The target is a thioredoxin family protein from Mycoplasmatota. Its binding site spans two helices and an adjoining loop, and is rich in charged side chains.

Target sequence: MFKELMWNEAENKIASTKDIVFFVEFTTKWCNDCKVMKPIVDSLAEQYSEDANIQFIKIDAEDSELFRNYTNKLQILKVPTHMIFLNNEIINKGYEYWPKEILNSWIEKALSLIEKEKIDY

The starting design is a helical minibinder of 69 residues: NEEEAIKTSEKLIKIIKILQEKLIYNIEQIRKDPNSEEAELAIISFRRNSKILIKVQIRLITQLIKLLQ

Predicted starting complex, target first:
Amino acid sequence: MFKELMWNEAENKIASTKDIVFFVEFTTKWCNDCKVMKPIVDSLAEQYSEDANIQFIKIDAEDSELFRNYTNKLQILKVPTHMIFLNNEIINKGYEYWPKEILNSWIEKALSLIEKEKIDY
Amino acid sequence: NEEEAIKTSEKLIKIIKILQEKLIYNIEQIRKDPNSEEAELAIISFRRNSKILIKVQIRLITQLIKLLQ
């Protein structure tokens, strides 16, 4: 399930949590493409609902003052934007529409990196 | 209640099917180029997805027991 947060809350959580993949969707209230994507991303979140190493976050980019804020490092220039964070690093970022299979592949790669790092220690 | 348990069971069954497809895909990636980094990541993914599959199967059994009560 997507948990709706303000970005400052999400940023603190991402920065302080190790070995959890964060899938973050940035939207706005007026975003028609976000409405088209909603069943797709909800289905993706549901298929991972039994996985303890991934969390899904939804951010209203206008409420968090991120939408087209060119001074912010996230550069949320279009909506929807999907970003994947692991250990406070951006693993993937994509503007607008992406097929479920592509988003899924980003998630699977990020999840595999958790275990690969553990083995290398 | 029973209706909630049925809905949860249907959801878990869908997740099980997806996990099985992922395991097949992981094997295919390993076979394609066994000495590659992609194969290494696929082996890791296979182990990880297998553990989750077992967990979901156990939870499905729990939901089915609730339906019998």
């Amino acid at each position: 399930m997507f948990k709706e947060l303000m970005w400052n809350e999400a940023e603190n959580k991402i920065a302080s949590t190790k070995d959890i993949v964060f899938f973050v969707e940035f939207t706005t209230k007026w975003c028609n493409d976000c409405k088209v994507m909603k069943p797709i991303v909800d289905s993706l979140a549901e298929q991972y609902s039994e996985d303890a190493n991934i969390q899904f976050i939804k951010i209203d980019a206008e409420d968090s003052e991120l939408f087209r804020n060119y001074t912010n490092k996230l550069q949320i220039l279009k909506v929807p934007t999907h970003m994947i964070f692991l250990n406070n690093e951006i693993i993937n970022k994509g503007y607008e529409y992406w097929p479920k299979e592509i988003l899924n592949s980003w998630i699977e790669k990020a999840l595999s990196l958790i275990e690969k790092e553990k083995i290398d220690y | 209640n029973e209706e909630e348990a049925i809905k949860t069971s249907e959801k878990l069954i869908k997740i099980i099917k997806i996990l099985q497809e992922k395991l097949i895909y992981n094997i295919e990636q390993i076979r394609k180029d066994p000495n590659s980094e992609e194969a290494e990541l696929a082996i890791i993914s296979f182990r990880r997805n297998s553990k989750i599959l077992i967990k979901v199967q156990i939870r499905l059994i729990t939901q089915l027991i609730k339906l019998l009560q």

All structures and binding effects described here are predicted by computation; none has been measured. Each design modifies the best so far, called the parent.

On the starting binder's first helix, K11 lies against target E46, L12 against E50, and I15 and I18 against Q47, while K22 pairs with E108. On the second, E37, R48 and R59 form salt bridges with target K116, D51 and E50, respectively.

## Design 1: K22->E

The predicted affinity of the K22->E variant falls far behind the parent's. Binder K22 forms a hydrogen bond with target Y48 and a salt bridge with E108. Glutamate would probably repel E108, and no reliable binding arrangement emerges.

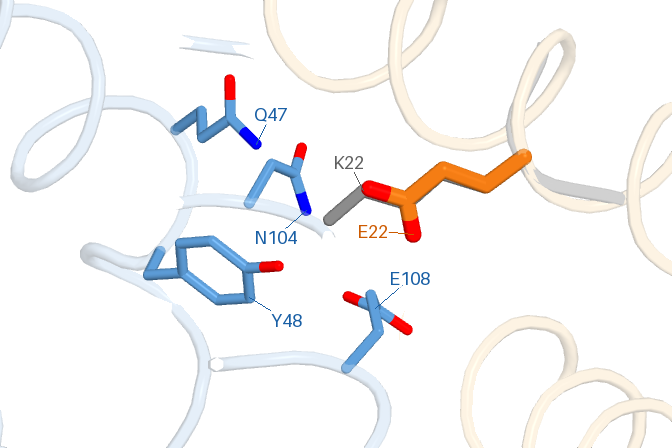
K22->E on the parent's pose, with the old side chain gray, the new one orange, and target Q47, Y48, N104 and E108 blue. Throughout, dashed lines are the polar contacts of just the one model drawn; a bond that most other predictions lack is treated as absent in the text.

## Design 2: E40->W, S45->N

Under E40->W and S45->N, predicted affinity drops sharply. Binder E40 only grazes target K116, and S45 grazes E108 and S112. The variant cannot be placed with confidence, and such light contacts do not explain why.

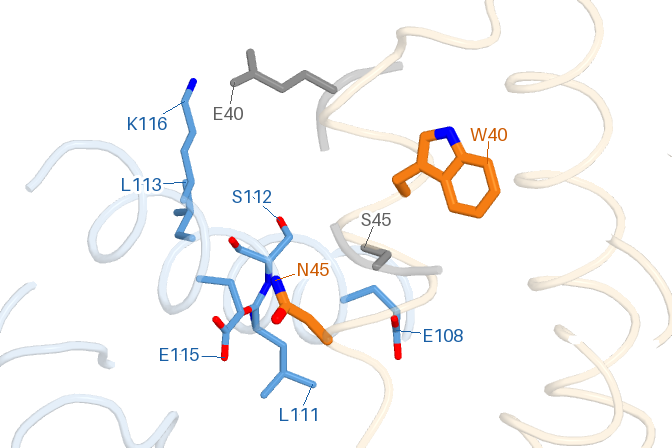
E40->W and S45->N on the parent's pose, near target E108, S112 and K116.

## Design 3: N49->D

In the N49->D variant, modelled binding is much weaker than in the parent. Binder N49 sits just within reach of target E108. Aspartate keeps the size but adds a negative charge, so repulsion may explain the lack of a well-defined complex.

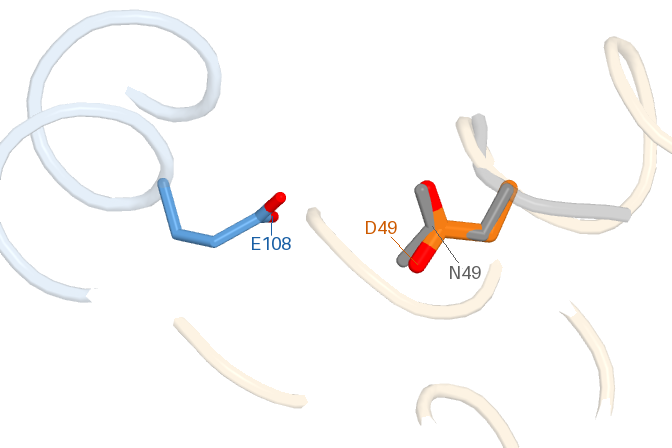
N49->D beside target E108.

## Design 4: K22->R, R59->V

Set against the parent, the variant with K22->R and R59->V comes out far behind in predicted affinity, with no dependable pose. Arginine preserves the positive charge facing target E108, whereas valine cannot keep the salt bridge to target E50. Their separate effects are unresolved.

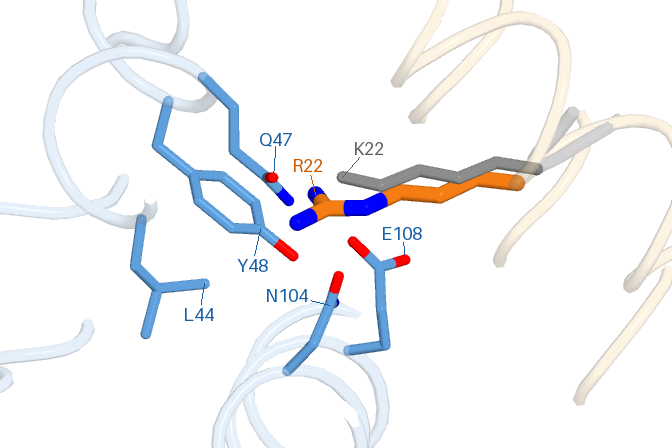
K22->R on the parent's pose, near target Y48, N104 and E108.

## Design 5: I18->F, E37->T, L41->V, R59->I

Under I18->F, E37->T, L41->V and R59->I, computed affinity falls steeply, and the binder's placement becomes uncertain. The substitutions add bulk against target Q47, shorten a side chain near S112, and remove the charges paired with K116 and E50. Any of these could contribute.

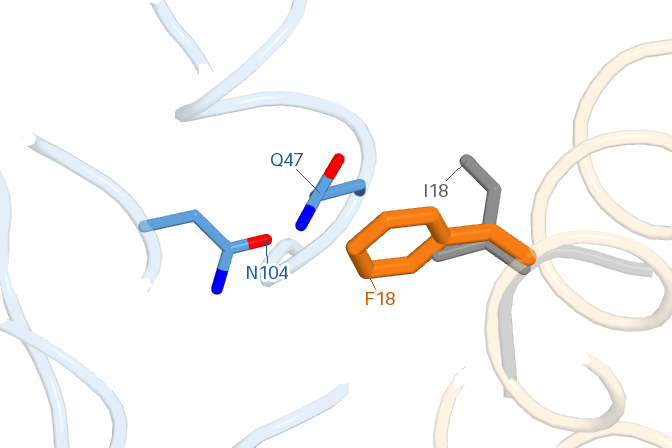
I18->F on the parent's pose, near target Q47 and N104.

## Design 6: K22->E, I24->E

With K22->E and I24->E, binding is predicted to be far weaker than in the parent, and no convincing complex forms. Binder I24 has no lasting target contact. The charge reversal facing target E108 may suffice to explain the loss, as in design 1.

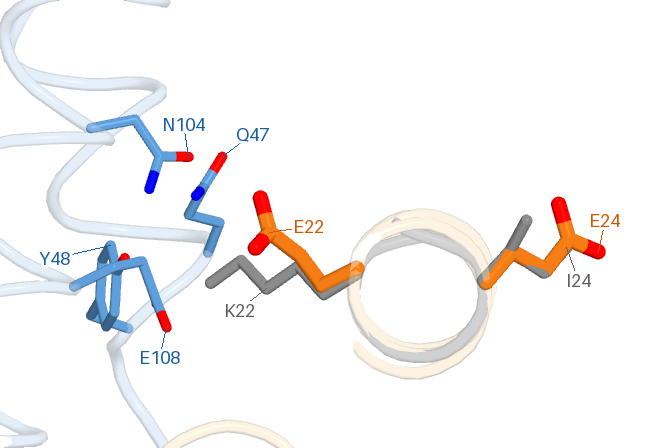
K22->E and I24->E on the parent's pose, with target Y48 and E108.

## Design 7: I18->V, E37->R

The predicted affinity of the variant with I18->V and E37->R trails the parent's. Valine still rests on target Q47, and binder R48 gains contact with E115. However, R37 puts a positive charge beside target K116, turning a salt bridge into a likely repulsion, although this effect is not isolated.

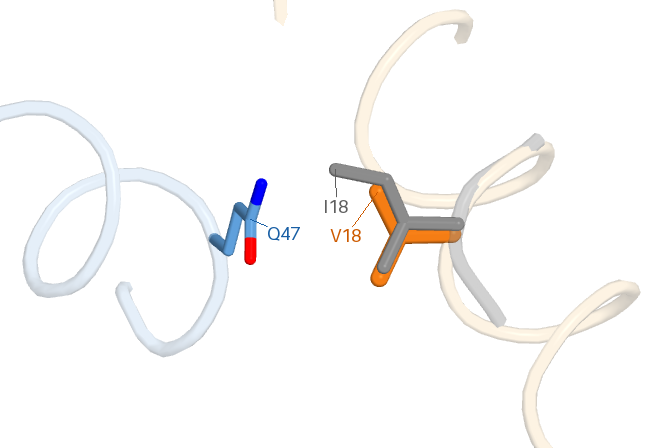
I18->V against target Q47.

## Design 8: R48->Y

Under R48->Y, expected affinity goes down greatly. Binder R48 pairs with target D51 and lies against L111. Tyrosine offers nonpolar surface but no positive charge, which may be why the variant finds no clear position.

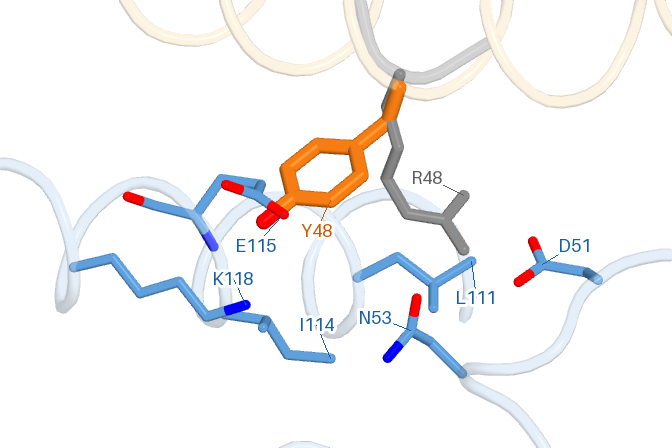
R48->Y on the parent's pose, near target D51, N53, L111 and E115.

## Design 9: K22->I

In the K22->I variant, modelled binding is much weaker, and the pose is unresolved. Isoleucine can reproduce neither the hydrogen bond to target Y48 nor the salt bridge to E108. Losing these interactions appears costly even without an opposing acid.

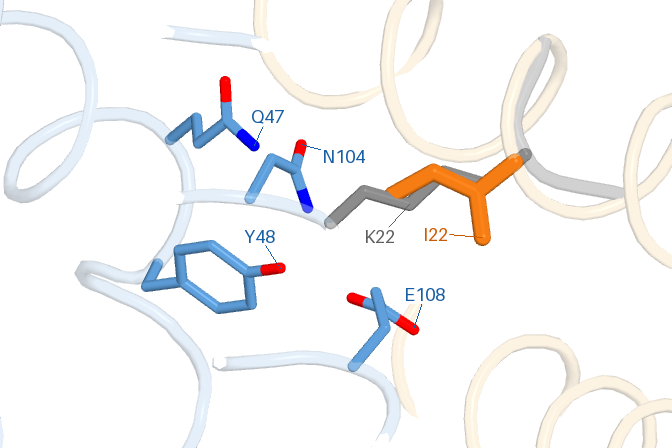
K22->I on the parent's pose, near target Y48 and E108.

## Design 10: K22->R, E37->Y, E40->W, I52->K

The variant with K22->R, E37->Y, E40->W and I52->K lags far behind the parent in predicted affinity. Aromatic rings replace the acids near target K116, lysine replaces the isoleucine against D51, and binder position 22 stays positive. No trustworthy complex emerges to help apportion the loss.

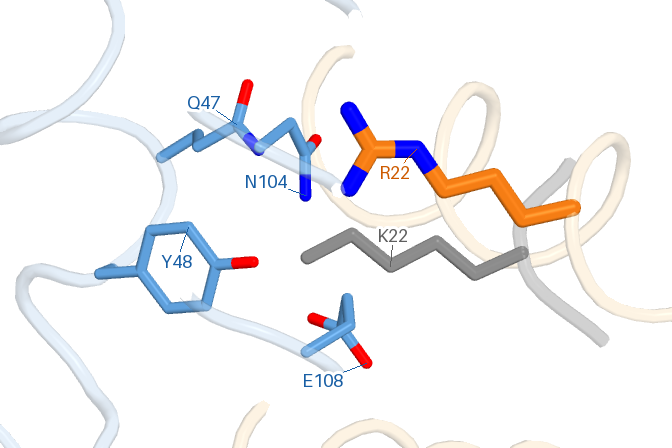
K22->R on the parent's pose, near target Q47, Y48, N104 and E108.

## Design 11: I15->T, E40->Q, N49->T, I52->S

Under I15->T, E40->Q, N49->T and I52->S, computed affinity declines sharply, leaving no settled pose. Binder I15 and I52 rest on target Q47 and D51, while E40 and N49 make only marginal contact. Smaller polar replacements for the isoleucines plausibly sacrifice packing, though none is tested alone.

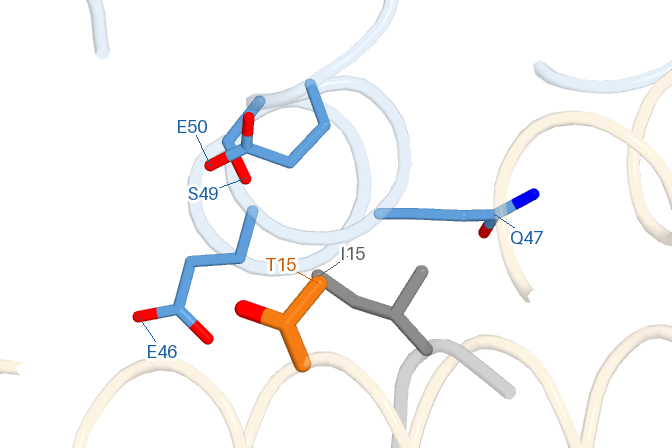
I15->T near target E46, Q47, S49 and E50.

## Design 12: K14->R

In the K14->R variant, predicted binding is stronger than in the parent. Binder K14 has no consistent partner on the target, but R14 forms a salt bridge with E46. Since the charge is unchanged, arginine's longer reach and broad guanidinium group probably account for the gain. This design becomes the parent.

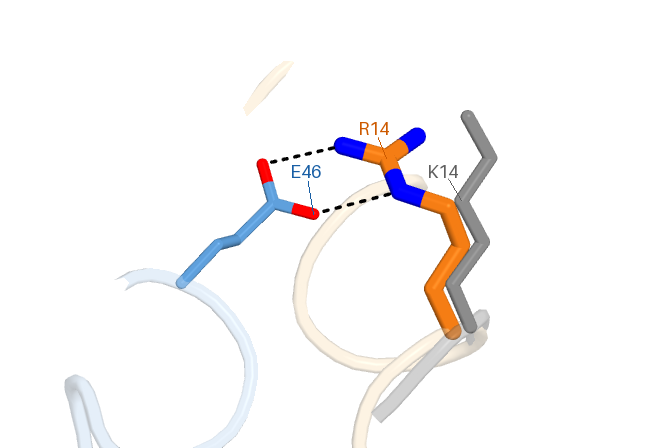
K14->R beside target E46.

## Design 13: L41->F, I52->Q

The variant with L41->F and I52->Q comes out ahead of the parent in predicted affinity. Binder F41 brushes target S112 and L113, where leucine brushed S112 and K116. Q52 exchanges isoleucine's packing on target D51 for light contact with E50 and D51.

Elsewhere, binder I15, R47 and R48 gain packing against target E50, I119 and E115, respectively, while V56 and R59 lose theirs against E50. The benefit may lie in this redistribution. Both substitutions are carried forward.

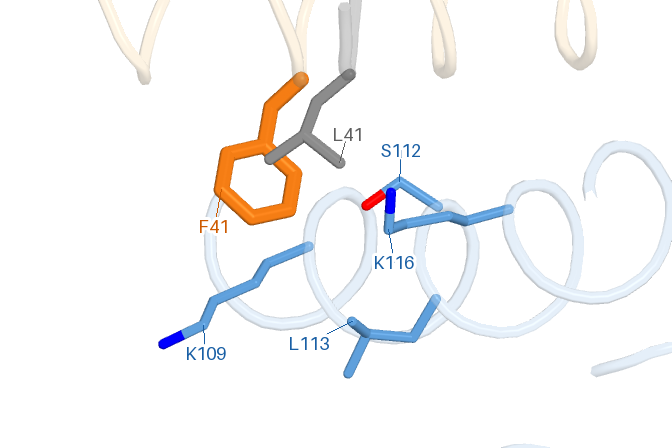
L41->F near target K109, S112, L113 and K116.

## Design 14: R48->Y

Under R48->Y, now applied to the updated parent, predicted affinity falls steeply. Here binder R48 pairs with target D51, hydrogen bonds to N53, and lies along L111 and E115. Tyrosine again yields no reliable complex, suggesting that a rigid, neutral ring cannot fill this mixed role.

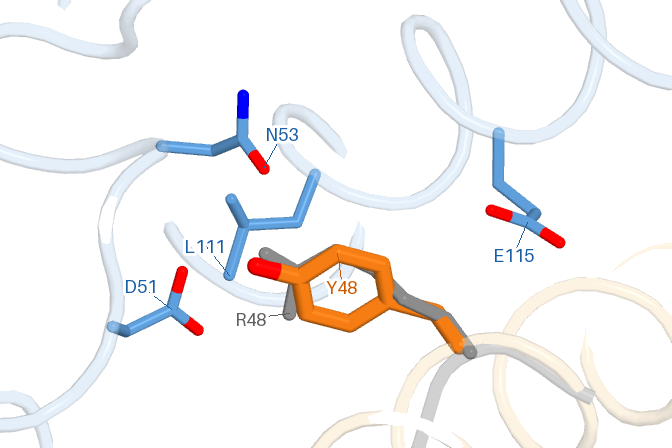
R48->Y on the parent's pose, among target D51, N53, L111 and E115.

## Design 15: K7->E, E10->K, K22->R, S45->M

With K7->E, E10->K, K22->R and S45->M, modelled binding is stronger than in the parent. Binder positions 7 and 10 make no sustained target contact before or after. R22 gives up the hydrogen bond to target Y48, but forms salt bridges with E101 and E108 and rests on N104. M45 fits against target E108, L111 and S112, a surface that serine scarcely reaches.

Binder Y25 and N26 gain hydrogen bonds to target E101 and E108, while I15 loses contact with E50 and K51 its salt bridge to E115. R22 and M45 are plausible contributors, but neither is isolated, and R22 also occurs in designs 4 and 10, which fare poorly. All four substitutions are kept.

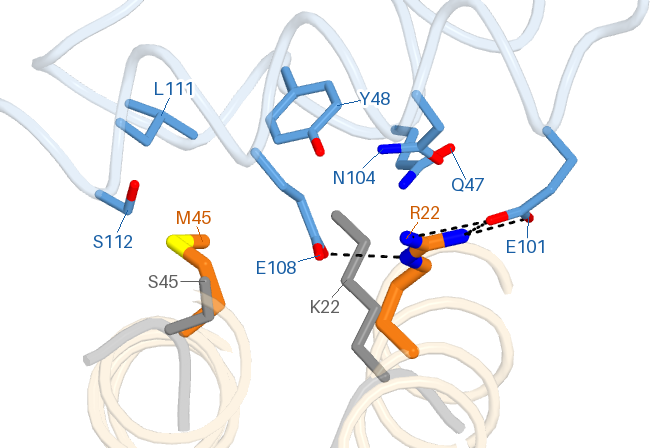
K22->R and S45->M with target Y48, E101, N104, E108, L111 and S112.

## Design 16: R22->E, Y25->Q, I44->D, M45->Y

The predicted affinity of the variant with R22->E, Y25->Q, I44->D and M45->Y comes out far below the parent's. The binder sits differently: E22 meets target P99, Y45 meets V36 and Y97, D44 skims V36, and Q25 has no stable partner. These positions lose their contacts along the target helix from E101 to K116, probably through mismatched charge and disrupted packing. The parent is retained.

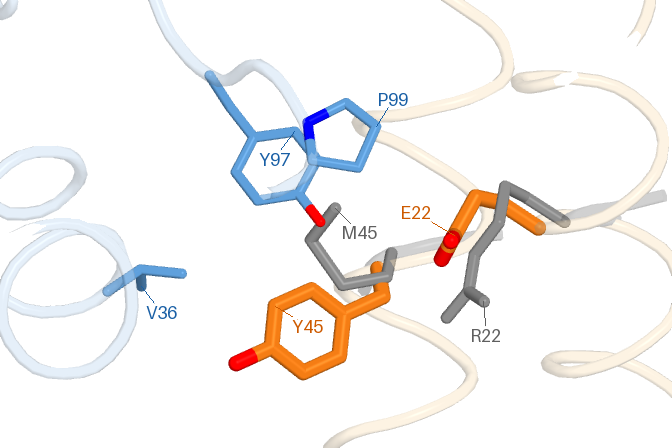
M45->Y and R22->E near target V36, Y97 and P99, with the parent laid onto the variant's pose.

## The resulting design

Design 15 is the best overall, with predicted binding far stronger than at the start. It carries K7->E, E10->K, K14->R, K22->R, L41->F, S45->M and I52->Q.

Final sequence: NEEEAIETSKKLIRIIKILQERLIYNIEQIRKDPNSEEAEFAIIMFRRNSKQLIKVQIRLITQLIKLLQ

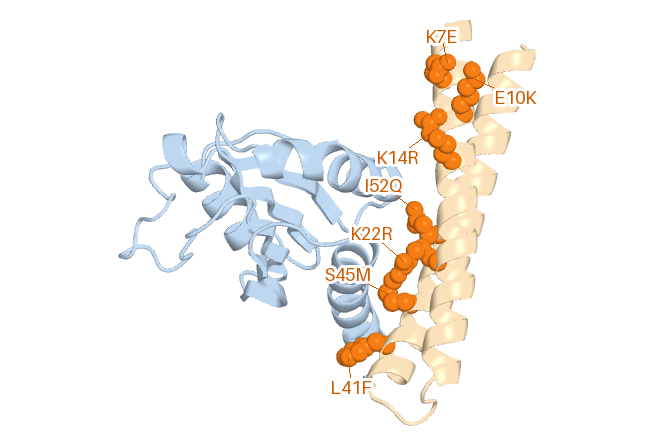
The final complex, with the target pale blue, the binder pale orange, and side chains that differ from the start as orange spheres.

The predictions favor long, positive side chains facing the target's acids: arginine at binder position 14 for E46, lysine or arginine at 22 for E108, and arginine at 48 for D51 and E115. Single substitutions support each of these positions. In the final model, binder K11 and R59 also pair with target E50, while Y25, N26, N49 and Q52 supply neutral hydrogen-bonding groups. Near target K116 the preference appears to reverse toward an acid, supplied by binder E37 initially and E40 finally.

The favored packing comes from sizeable nonpolar residues, with binder I15 and I18 against target Q47, and F41, I44 and M45 around target L111, S112 and L113, although the evidence here rests on combined substitutions. The predictions argue against an acid at binder position 22 or 49, isoleucine at 22, tyrosine at 48 and, less certainly, a positive charge at 37 beside target K116.